The starting design, a 69-residue minibinder, was modelled against a DUF4377 domain-containing protein from Bacteroidota, lying across the target mainly through its third and fourth helices.

Target sequence: MKTIGILLLTVLLFSCSADDAQVTSEEVTLFVNHYKTTSVVNGTSLLIQENAAIGTTEFQKTPSINGFTFEPGFTYTLNAKKTITENAGTNATTTSYELISIEAQNEVDPAATFTVPLARFVNGLGYVSWLVGNQQTGFVLSNEITIDCGTLCPSLESVHANQEIATGVFIHGEEGIYQLQELY

Starting design: NPFDFLSKFKNRKELYKEFKKWSKKKLENFAKFLAEYIEENADDFDEETIKQVSDAYEIAQLAYEVLSQ

Backbone model:
Amino acid sequence: MKTIGILLLTVLLFSCSADDAQVTSEEVTLFVNHYKTTSVVNGTSLLIQENAAIGTTEFQKTPSINGFTFEPGFTYTLNAKKTITENAGTNATTTSYELISIEAQNEVDPAATFTVPLARFVNGLGYVSWLVGNQQTGFVLSNEITIDCGTLCPSLESVHANQEIATGVFIHGEEGIYQLQELY
Amino acid sequence: NPFDFLSKFKNRKELYKEFKKWSKKKLENFAKFLAEYIEENADDFDEETIKQVSDAYEIAQLAYEVLSQ
Repeated sequence: MKTIGILLLTVLLFSCSADDAQVTSEEVTLFVNHYKTTSVVNGTSLLIQENAAIGTTEFQKTPSINGFTFEPGFTYTLNAKKTITENAGTNATTTSYELISIEAQNEVDPAATFTVPLARFVNGLGYVSWLVGNQQTGFVLSNEITIDCGTLCPSLESVHANQEIATGVFIHGEEGIYQLQELY
Repeated sequence: NPFDFLSKFKNRKELYKEFKKWSKKKLENFAKFLAEYIEENADDFDEETIKQVSDAYEIAQLAYEVLSQ
């Protein structure tokens, strides 16, 4: 009698399905831009466009695409498996992507410029800076991407030291370095 | 959106008690969701409204730290 009751309780106690997230998946086409931007949550993120969004002006951020090795300075067209996971009871969702195939890869003009936020004021979070280091050690975005600050190193030092809001204009350097062209 | 969930809790203490019941993975994922929501949407709300989400983010980080000890 007690043994049968304990087994039933044990089975119920080991059931994890109540905490299981709901998962849906579909295949999508992704365009991947040639540079990473800064992200509050992830430090850096890829810039992507999905399906009908490809060719528009808006990009979404994703920290990575599983099985995909990003090389700065190239745009990509990918087929990917998109997985949406809903956190049970919270209305929170997360999205992940897994590489299926690389359909295209195109090198961008080495003179092409791009912009990356270096430090911002985010309503609700306060001041957020992705700049790490100084003129002596060098500057790095999010402990990941080396900045060659060129003639603008004193200006970049000022952003860091004085908690200024800043955006950098870059071109691609060797070995994934961002070469700073303009700071505003 | 986080507001429907967060409205279930009367104060910071009650939300913290709920978060302490969660797995570390669920809590970490929810904190990431909240931070992403703020980054993407803060300009669409006044500071007082979005502060509700940023307070929840702080409480989730606190609970995660305690659960990680």

The third helix met the target around Val41 and Ala92, while the fourth rested against target residues Asn123 to Leu125. All structures and binding effects described here were computed rather than measured. Each variant was compared with the working design, the best obtained up to that point.

## Positions 30 and 57

The first variant had tryptophan in place of Phe30, which touched target Thr90 and Ala92, and asparagine in place of Tyr57, which lay against target Leu125. The pair was predicted to hurt binding. No reliable pose emerged; either added bulk or the lost aromatic ring could have been responsible.

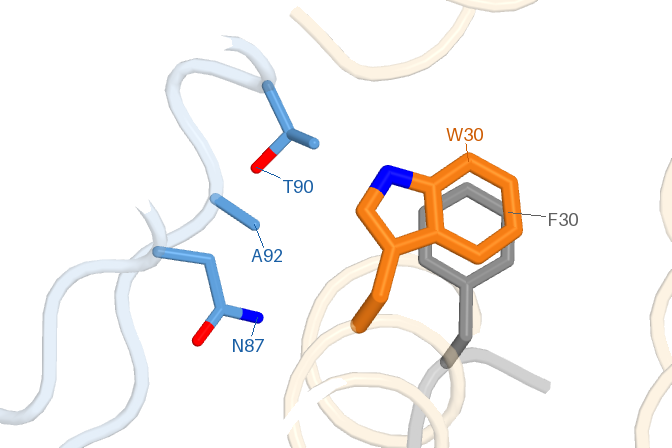
Tryptophan in place of Phe30 near target Asn87, Thr90 and Ala92, with the old side chain gray, the new one orange and target residues blue. In every panel, a dashed line is a polar contact in that particular model; the text follows the consensus of the predictions, so the two can differ.

## Position 1

Carrying phenylalanine in place of Asn1, which grazed target Asn91, the binder was predicted to bind much like the working design. The ring found no lasting partner, probably because the terminus was mobile.

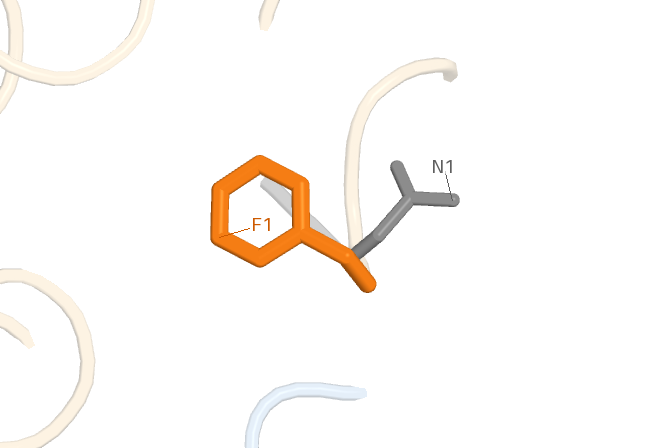
Phenylalanine in place of Asn1, with no target residue close enough to draw.

## Position 39

Glutamine was put in place of Glu39, which touched target Ser39, hydrogen-bonded to the backbone of target Val40 and formed a salt bridge with target Lys61. Predicted affinity came out far behind, and the pose became uncertain. Glutamine is similar in size but neutral, suggesting that the charge anchored the binder.

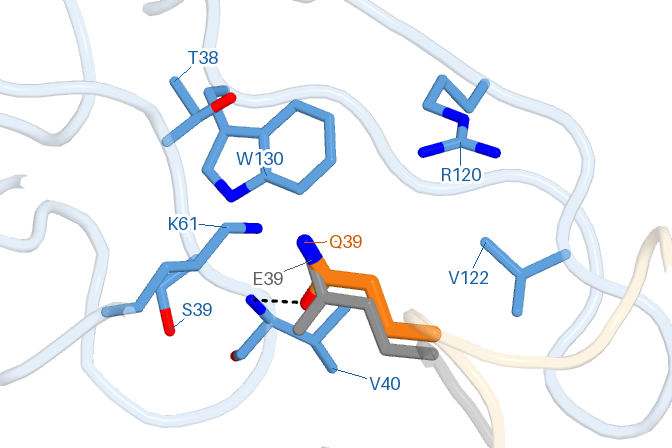
Glutamine in place of Glu39, with target residues including Ser39, Val40 and Lys61.

## Positions 30 and 47

This variant combined histidine in place of Phe30, beside target Thr90 and Ala92, with tyrosine in place of Glu47, which skimmed target Asn123. The calculations indicated a roughly neutral effect on complex formation. Histidine retained only Thr90, while tyrosine reached target Gly124, so a loss and a gain may have cancelled.

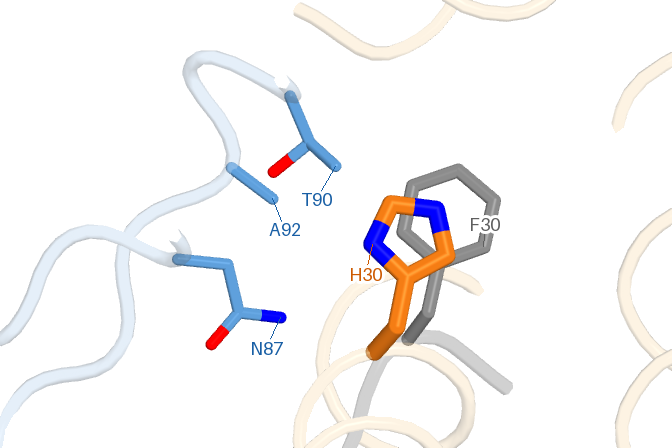
Histidine in place of Phe30 near target Asn87, Thr90 and Ala92.

## Positions 36 and 42

Tyrosine in place of Glu36, which touched target Val41, accompanied arginine in place of Ala42, which met target Asn123 and hydrogen-bonded to it through the binder backbone. Predicted affinity decreased sharply. No dependable pose remained, and either larger side chain might have crowded the interface.

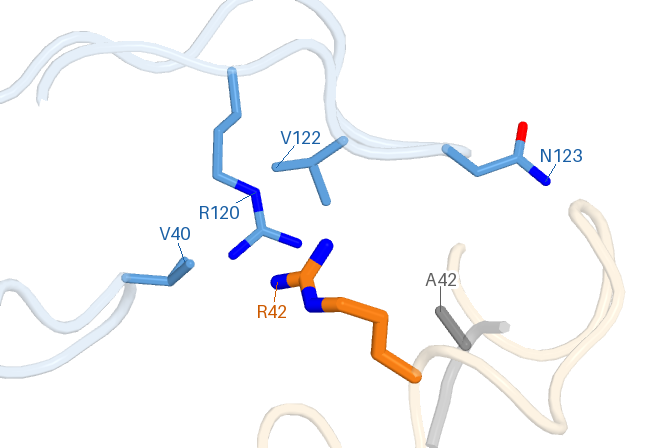
Arginine in place of Ala42 near target Val40, Arg120, Val122 and Asn123.

## Position 29

With histidine in place of Asn29, which only brushed target Asn87, the predicted verdict was improvement, and this became the working design. The ring lay against target Thr85, Ala92 and Thr94, hydrogen-bonding to Thr94 and the Thr85 backbone. A flat, polar side chain plausibly suited these threonine-rich strands. The pose shifted, moving binder Lys32 from target Val41 to Thr94 and Thr95.

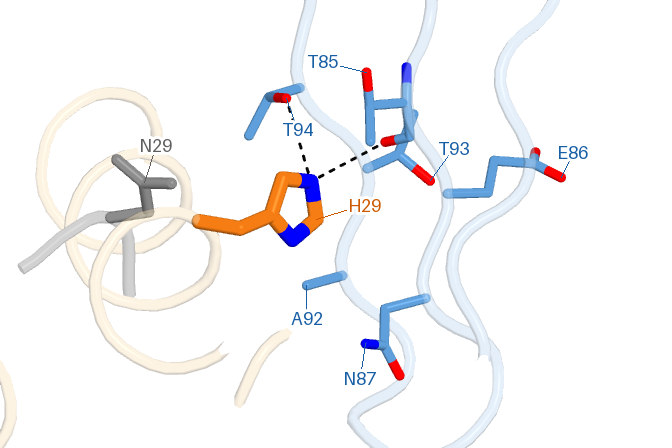
Histidine in place of Asn29 near target Thr85, Asn87, Ala92 and Thr94.

## Positions 1 and 60

Next came aspartate in place of Asn1, at the fringe of target Asn91, and leucine in place of Ala60, which had no stable target contact. Together they were predicted to help binding greatly, and both were carried forward. Leucine reached target Val41, probably extending the hydrophobic contact, while aspartate remained peripheral. Binder Pro2 settled against target Asn91 and Ala92, and binder Glu36 hydrogen-bonded to the backbone of target Thr95. Neither mutation could be credited alone.

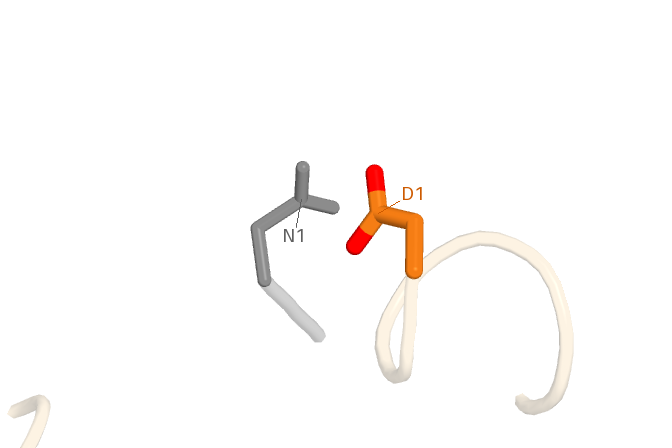
Aspartate in place of Asn1, with the old binder laid onto the new pose and no target residue near enough to draw.

## Positions 25 and 36

Proline in place of Lys25, which had no regular target partner, was paired with glutamine in place of Glu36, which contacted target Thr94 and the Thr95 backbone. Carrying both, the binder was predicted to bind far worse. Glutamine kept those contacts, but the fourth helix lost several of its own. Proline may have strained the third helix, though its share was unresolved.

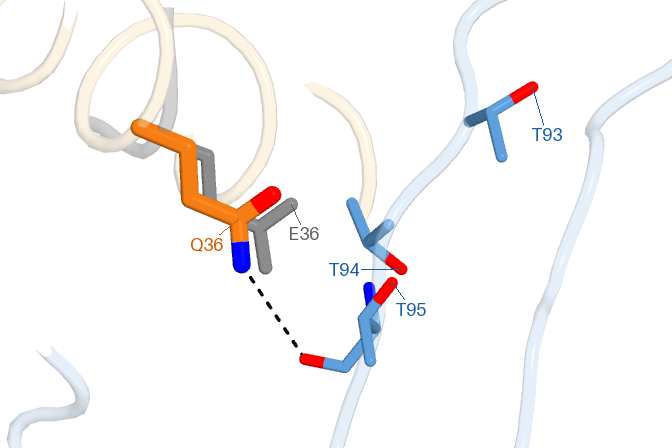
Glutamine in place of Glu36 beside target Thr93, Thr94 and Thr95.

## Positions 29 and 60

Asparagine was restored in place of His29, which bridged target Thr85 and Thr94, and alanine in place of Leu60, which touched target Val41. Computed affinity came out far behind the working design. The pose shifted and both positions largely disengaged. Binder Asp1 remained, so it was evidently insufficient by itself.

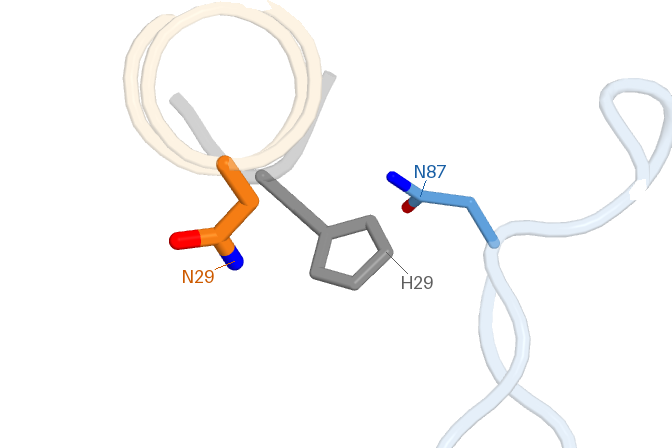
Asparagine in place of His29 near target Asn87, with the old binder laid onto the new pose.

## Positions 5 and 36

Tyrosine in place of Phe5, now in faint contact with target Gly89, was combined with glutamine in place of Glu36, the partner of target Thr94 and Thr95. The calculations indicated that this strongly disfavored complex formation. Tyrosine reached target Thr90 and glutamine held its contacts, but binder Val53 left target Leu125 and binder Ser54 lost its hydrogen bond to target Gly124. The local contacts did not explain the decline.

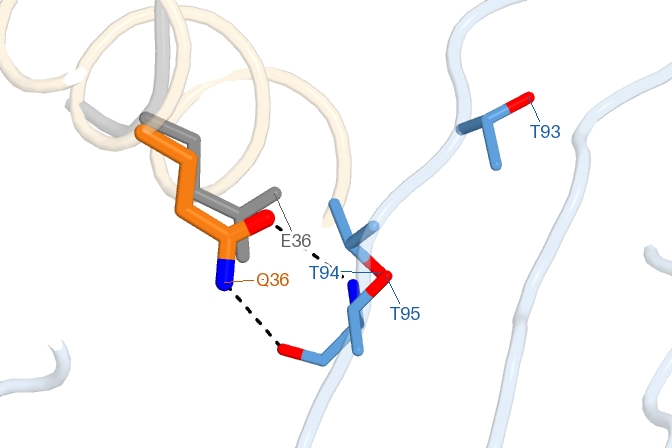
Glutamine in place of Glu36, shown with target Thr93 to Thr95.

## Position 36

Glutamine in place of Glu36, beside target Thr94 and Thr95, was then introduced alone. Predicted affinity decreased markedly. Glutamine only grazed that strand, and binder Lys32 lost its hydrogen bond to the Thr95 backbone. Since every Gln36 variant fared poorly, with or without the local contacts, the negative charge probably mattered, perhaps by positioning Lys32 one helical turn away.

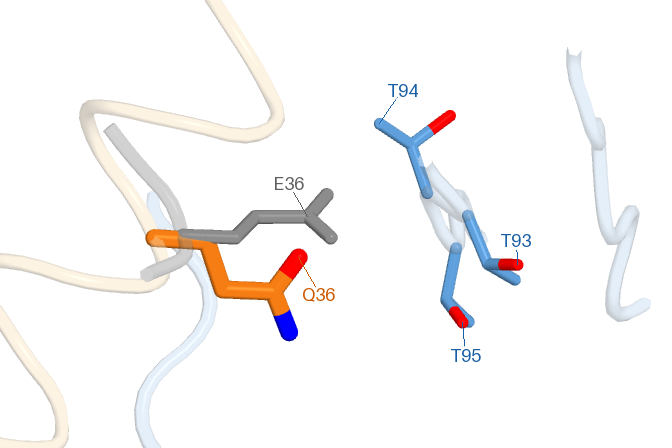
Glutamine in place of Glu36 alongside target Thr93, Thr94 and Thr95.

## Positions 3 and 26

Methionine was put in place of Phe3, which made no consistent target contact, and leucine in place of Lys26, which skimmed target Asn87 and Thr90. The predicted verdict was severe impairment. Leucine settled on Asn87 and methionine found no partner, while the pose shifted and binder Pro2 and Phe30 left target Ala92. Those losses may have outweighed the gains.

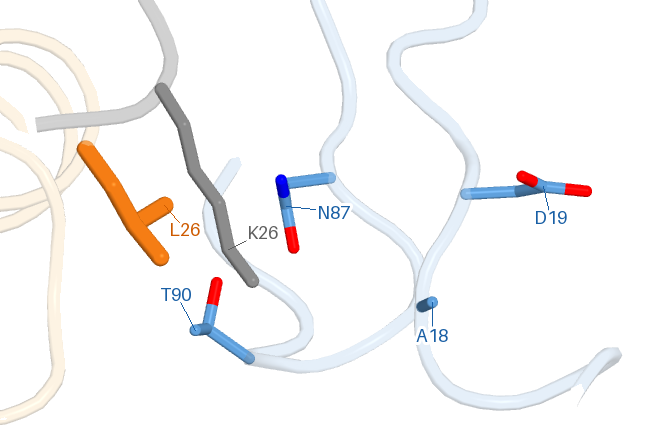
Leucine in place of Lys26 near target Ala18, Asp19, Asn87 and Thr90.

## Position 2

Alanine in place of Pro2, which rested on target Asn91 and Ala92, was predicted to hurt binding badly. Alanine kept Ala92 and gained a backbone hydrogen bond with target Thr90, but binder Glu36, Val53 and Ser54 lost contacts. The rigid proline ring may have helped seat the whole binder.

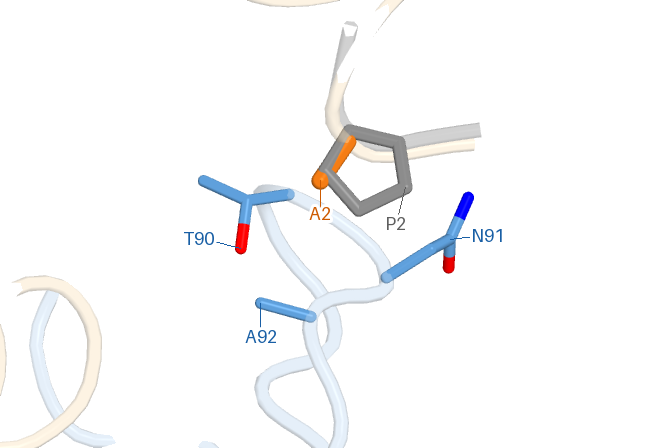
Alanine in place of Pro2 near target Thr90, Asn91 and Ala92.

## Positions 33 and 36

Carrying valine in place of Phe33, which touched target Ala92, and leucine in place of Glu36, which engaged target Thr94 and Thr95, the binder was predicted to bind far worse. Valine still reached Ala92, but leucine, whose side chain cannot hydrogen-bond, lost the strand. This fitted a preference for glutamate, although valine may have contributed.

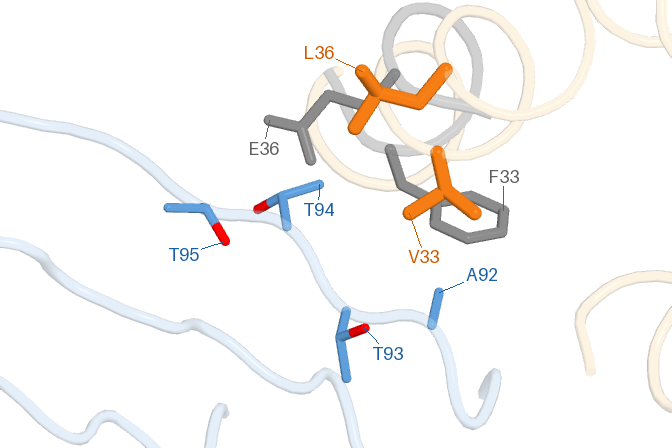
Valine in place of Phe33 and leucine in place of Glu36, near target Ala92 to Thr95.

## Positions 23 and 35

Arginine in place of Ser23, a loop residue without a steady target partner, accompanied tyrosine in place of Ala35, which sat against target Val41. Predicted affinity came out far behind, with no trustworthy pose. Tyrosine was plausibly too large for the space, but its effect was not isolated.

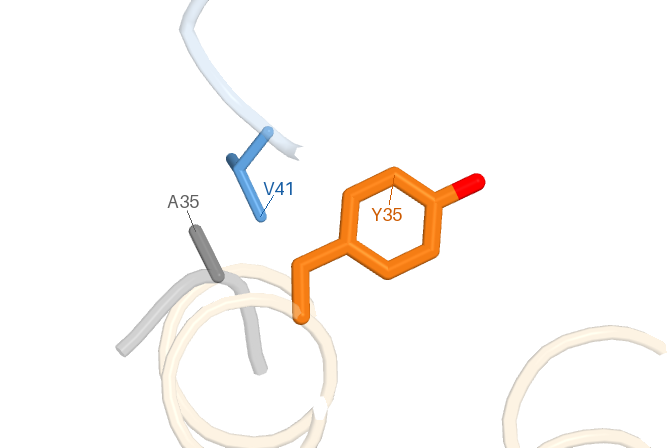
Tyrosine in place of Ala35 beside target Val41.

## Position 42

Valine was put in place of Ala42, now lightly touching target Val122 and Asn123. The calculations indicated that it strongly disfavored complex formation. Valine pressed against Val122, but binder Ile50, Val53 and Ser54 lost contacts along target Asn123 to Leu125. Extra bulk may have displaced the fourth helix.

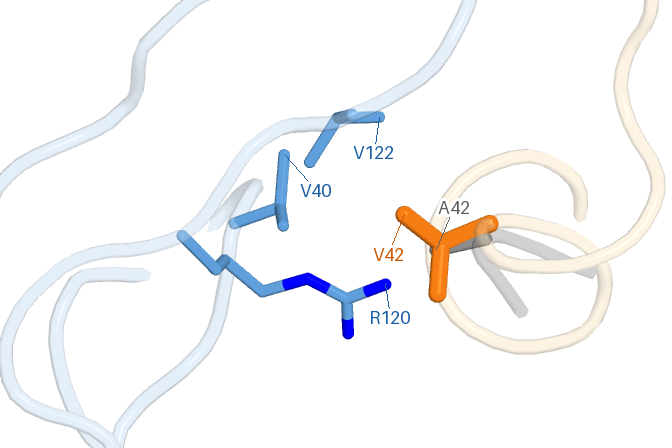
Valine in place of Ala42 near target Val40, Arg120 and Val122.

## Position 26

Leucine in place of Lys26, at the edge of target Asn87 and Thr90, was introduced alone. Predicted affinity fell steeply. Leucine again met Asn87, while binder Pro2 left target Ala92 and binder Glu36 lost its hydrogen bond to target Thr95. This polar region, near target Asp19, seemingly suited lysine better.

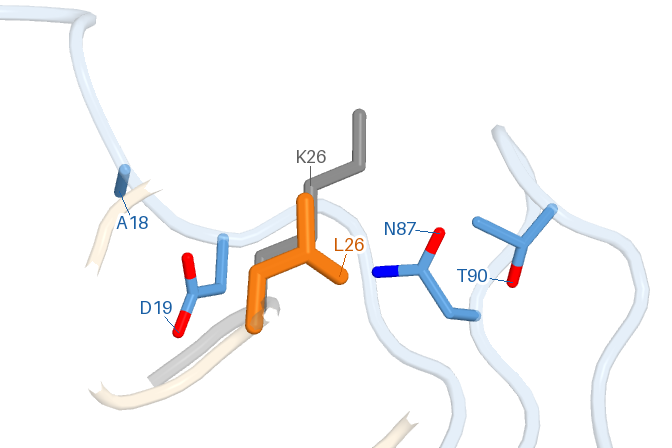
Leucine in place of Lys26, shown with target Ala18, Asp19, Asn87 and Thr90.

## Position 35

With serine in place of Ala35, which lay against target Val41, the predicted verdict was substantial impairment. Serine kept that contact, but binder Val53 and Ser54 left target Leu125 and Gly124, respectively. A hydroxyl was probably unwelcome against this nonpolar surface.

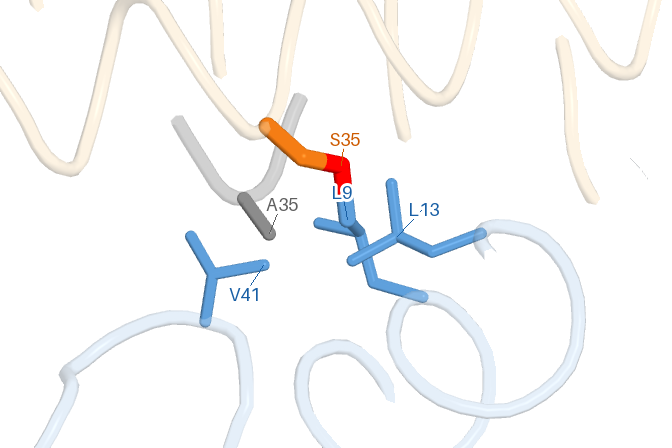
Serine in place of Ala35 near target Leu9, Leu13 and Val41.

## The resulting design

The best design carried Asp1, His29 and Leu60. It had a confidently modelled interface and was predicted to bind far better than the start.

Final sequence: DPFDFLSKFKNRKELYKEFKKWSKKKLEHFAKFLAEYIEENADDFDEETIKQVSDAYEILQLAYEVLSQ

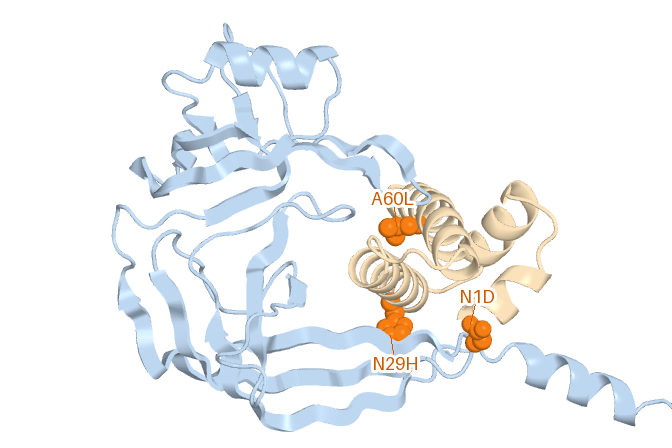
The final complex, with the target pale blue, the binder pale orange and side chains differing from the start as orange spheres.

The predictions favored a binder that matched several neighboring surfaces. On the polar side, they favored histidine at position 29 between target Thr85 and Thr94, glutamate at 36 beside target Thr95, and glutamate at 39 paired with target Lys61. Around target Val41 they favored nonpolar side chains: a small alanine at 35 and, on evidence from paired mutations, a longer leucine at 60. Proline at 2, against target Asn91 and Ala92, and lysine at 26 were also preferred.

They disfavored neutralizing either glutamate, enlarging Ala42, making position 35 polar or putting leucine at 26. A new local contact seldom paid when others were lost, particularly those of binder Val53 and Ser54 with target Leu125 and Gly124.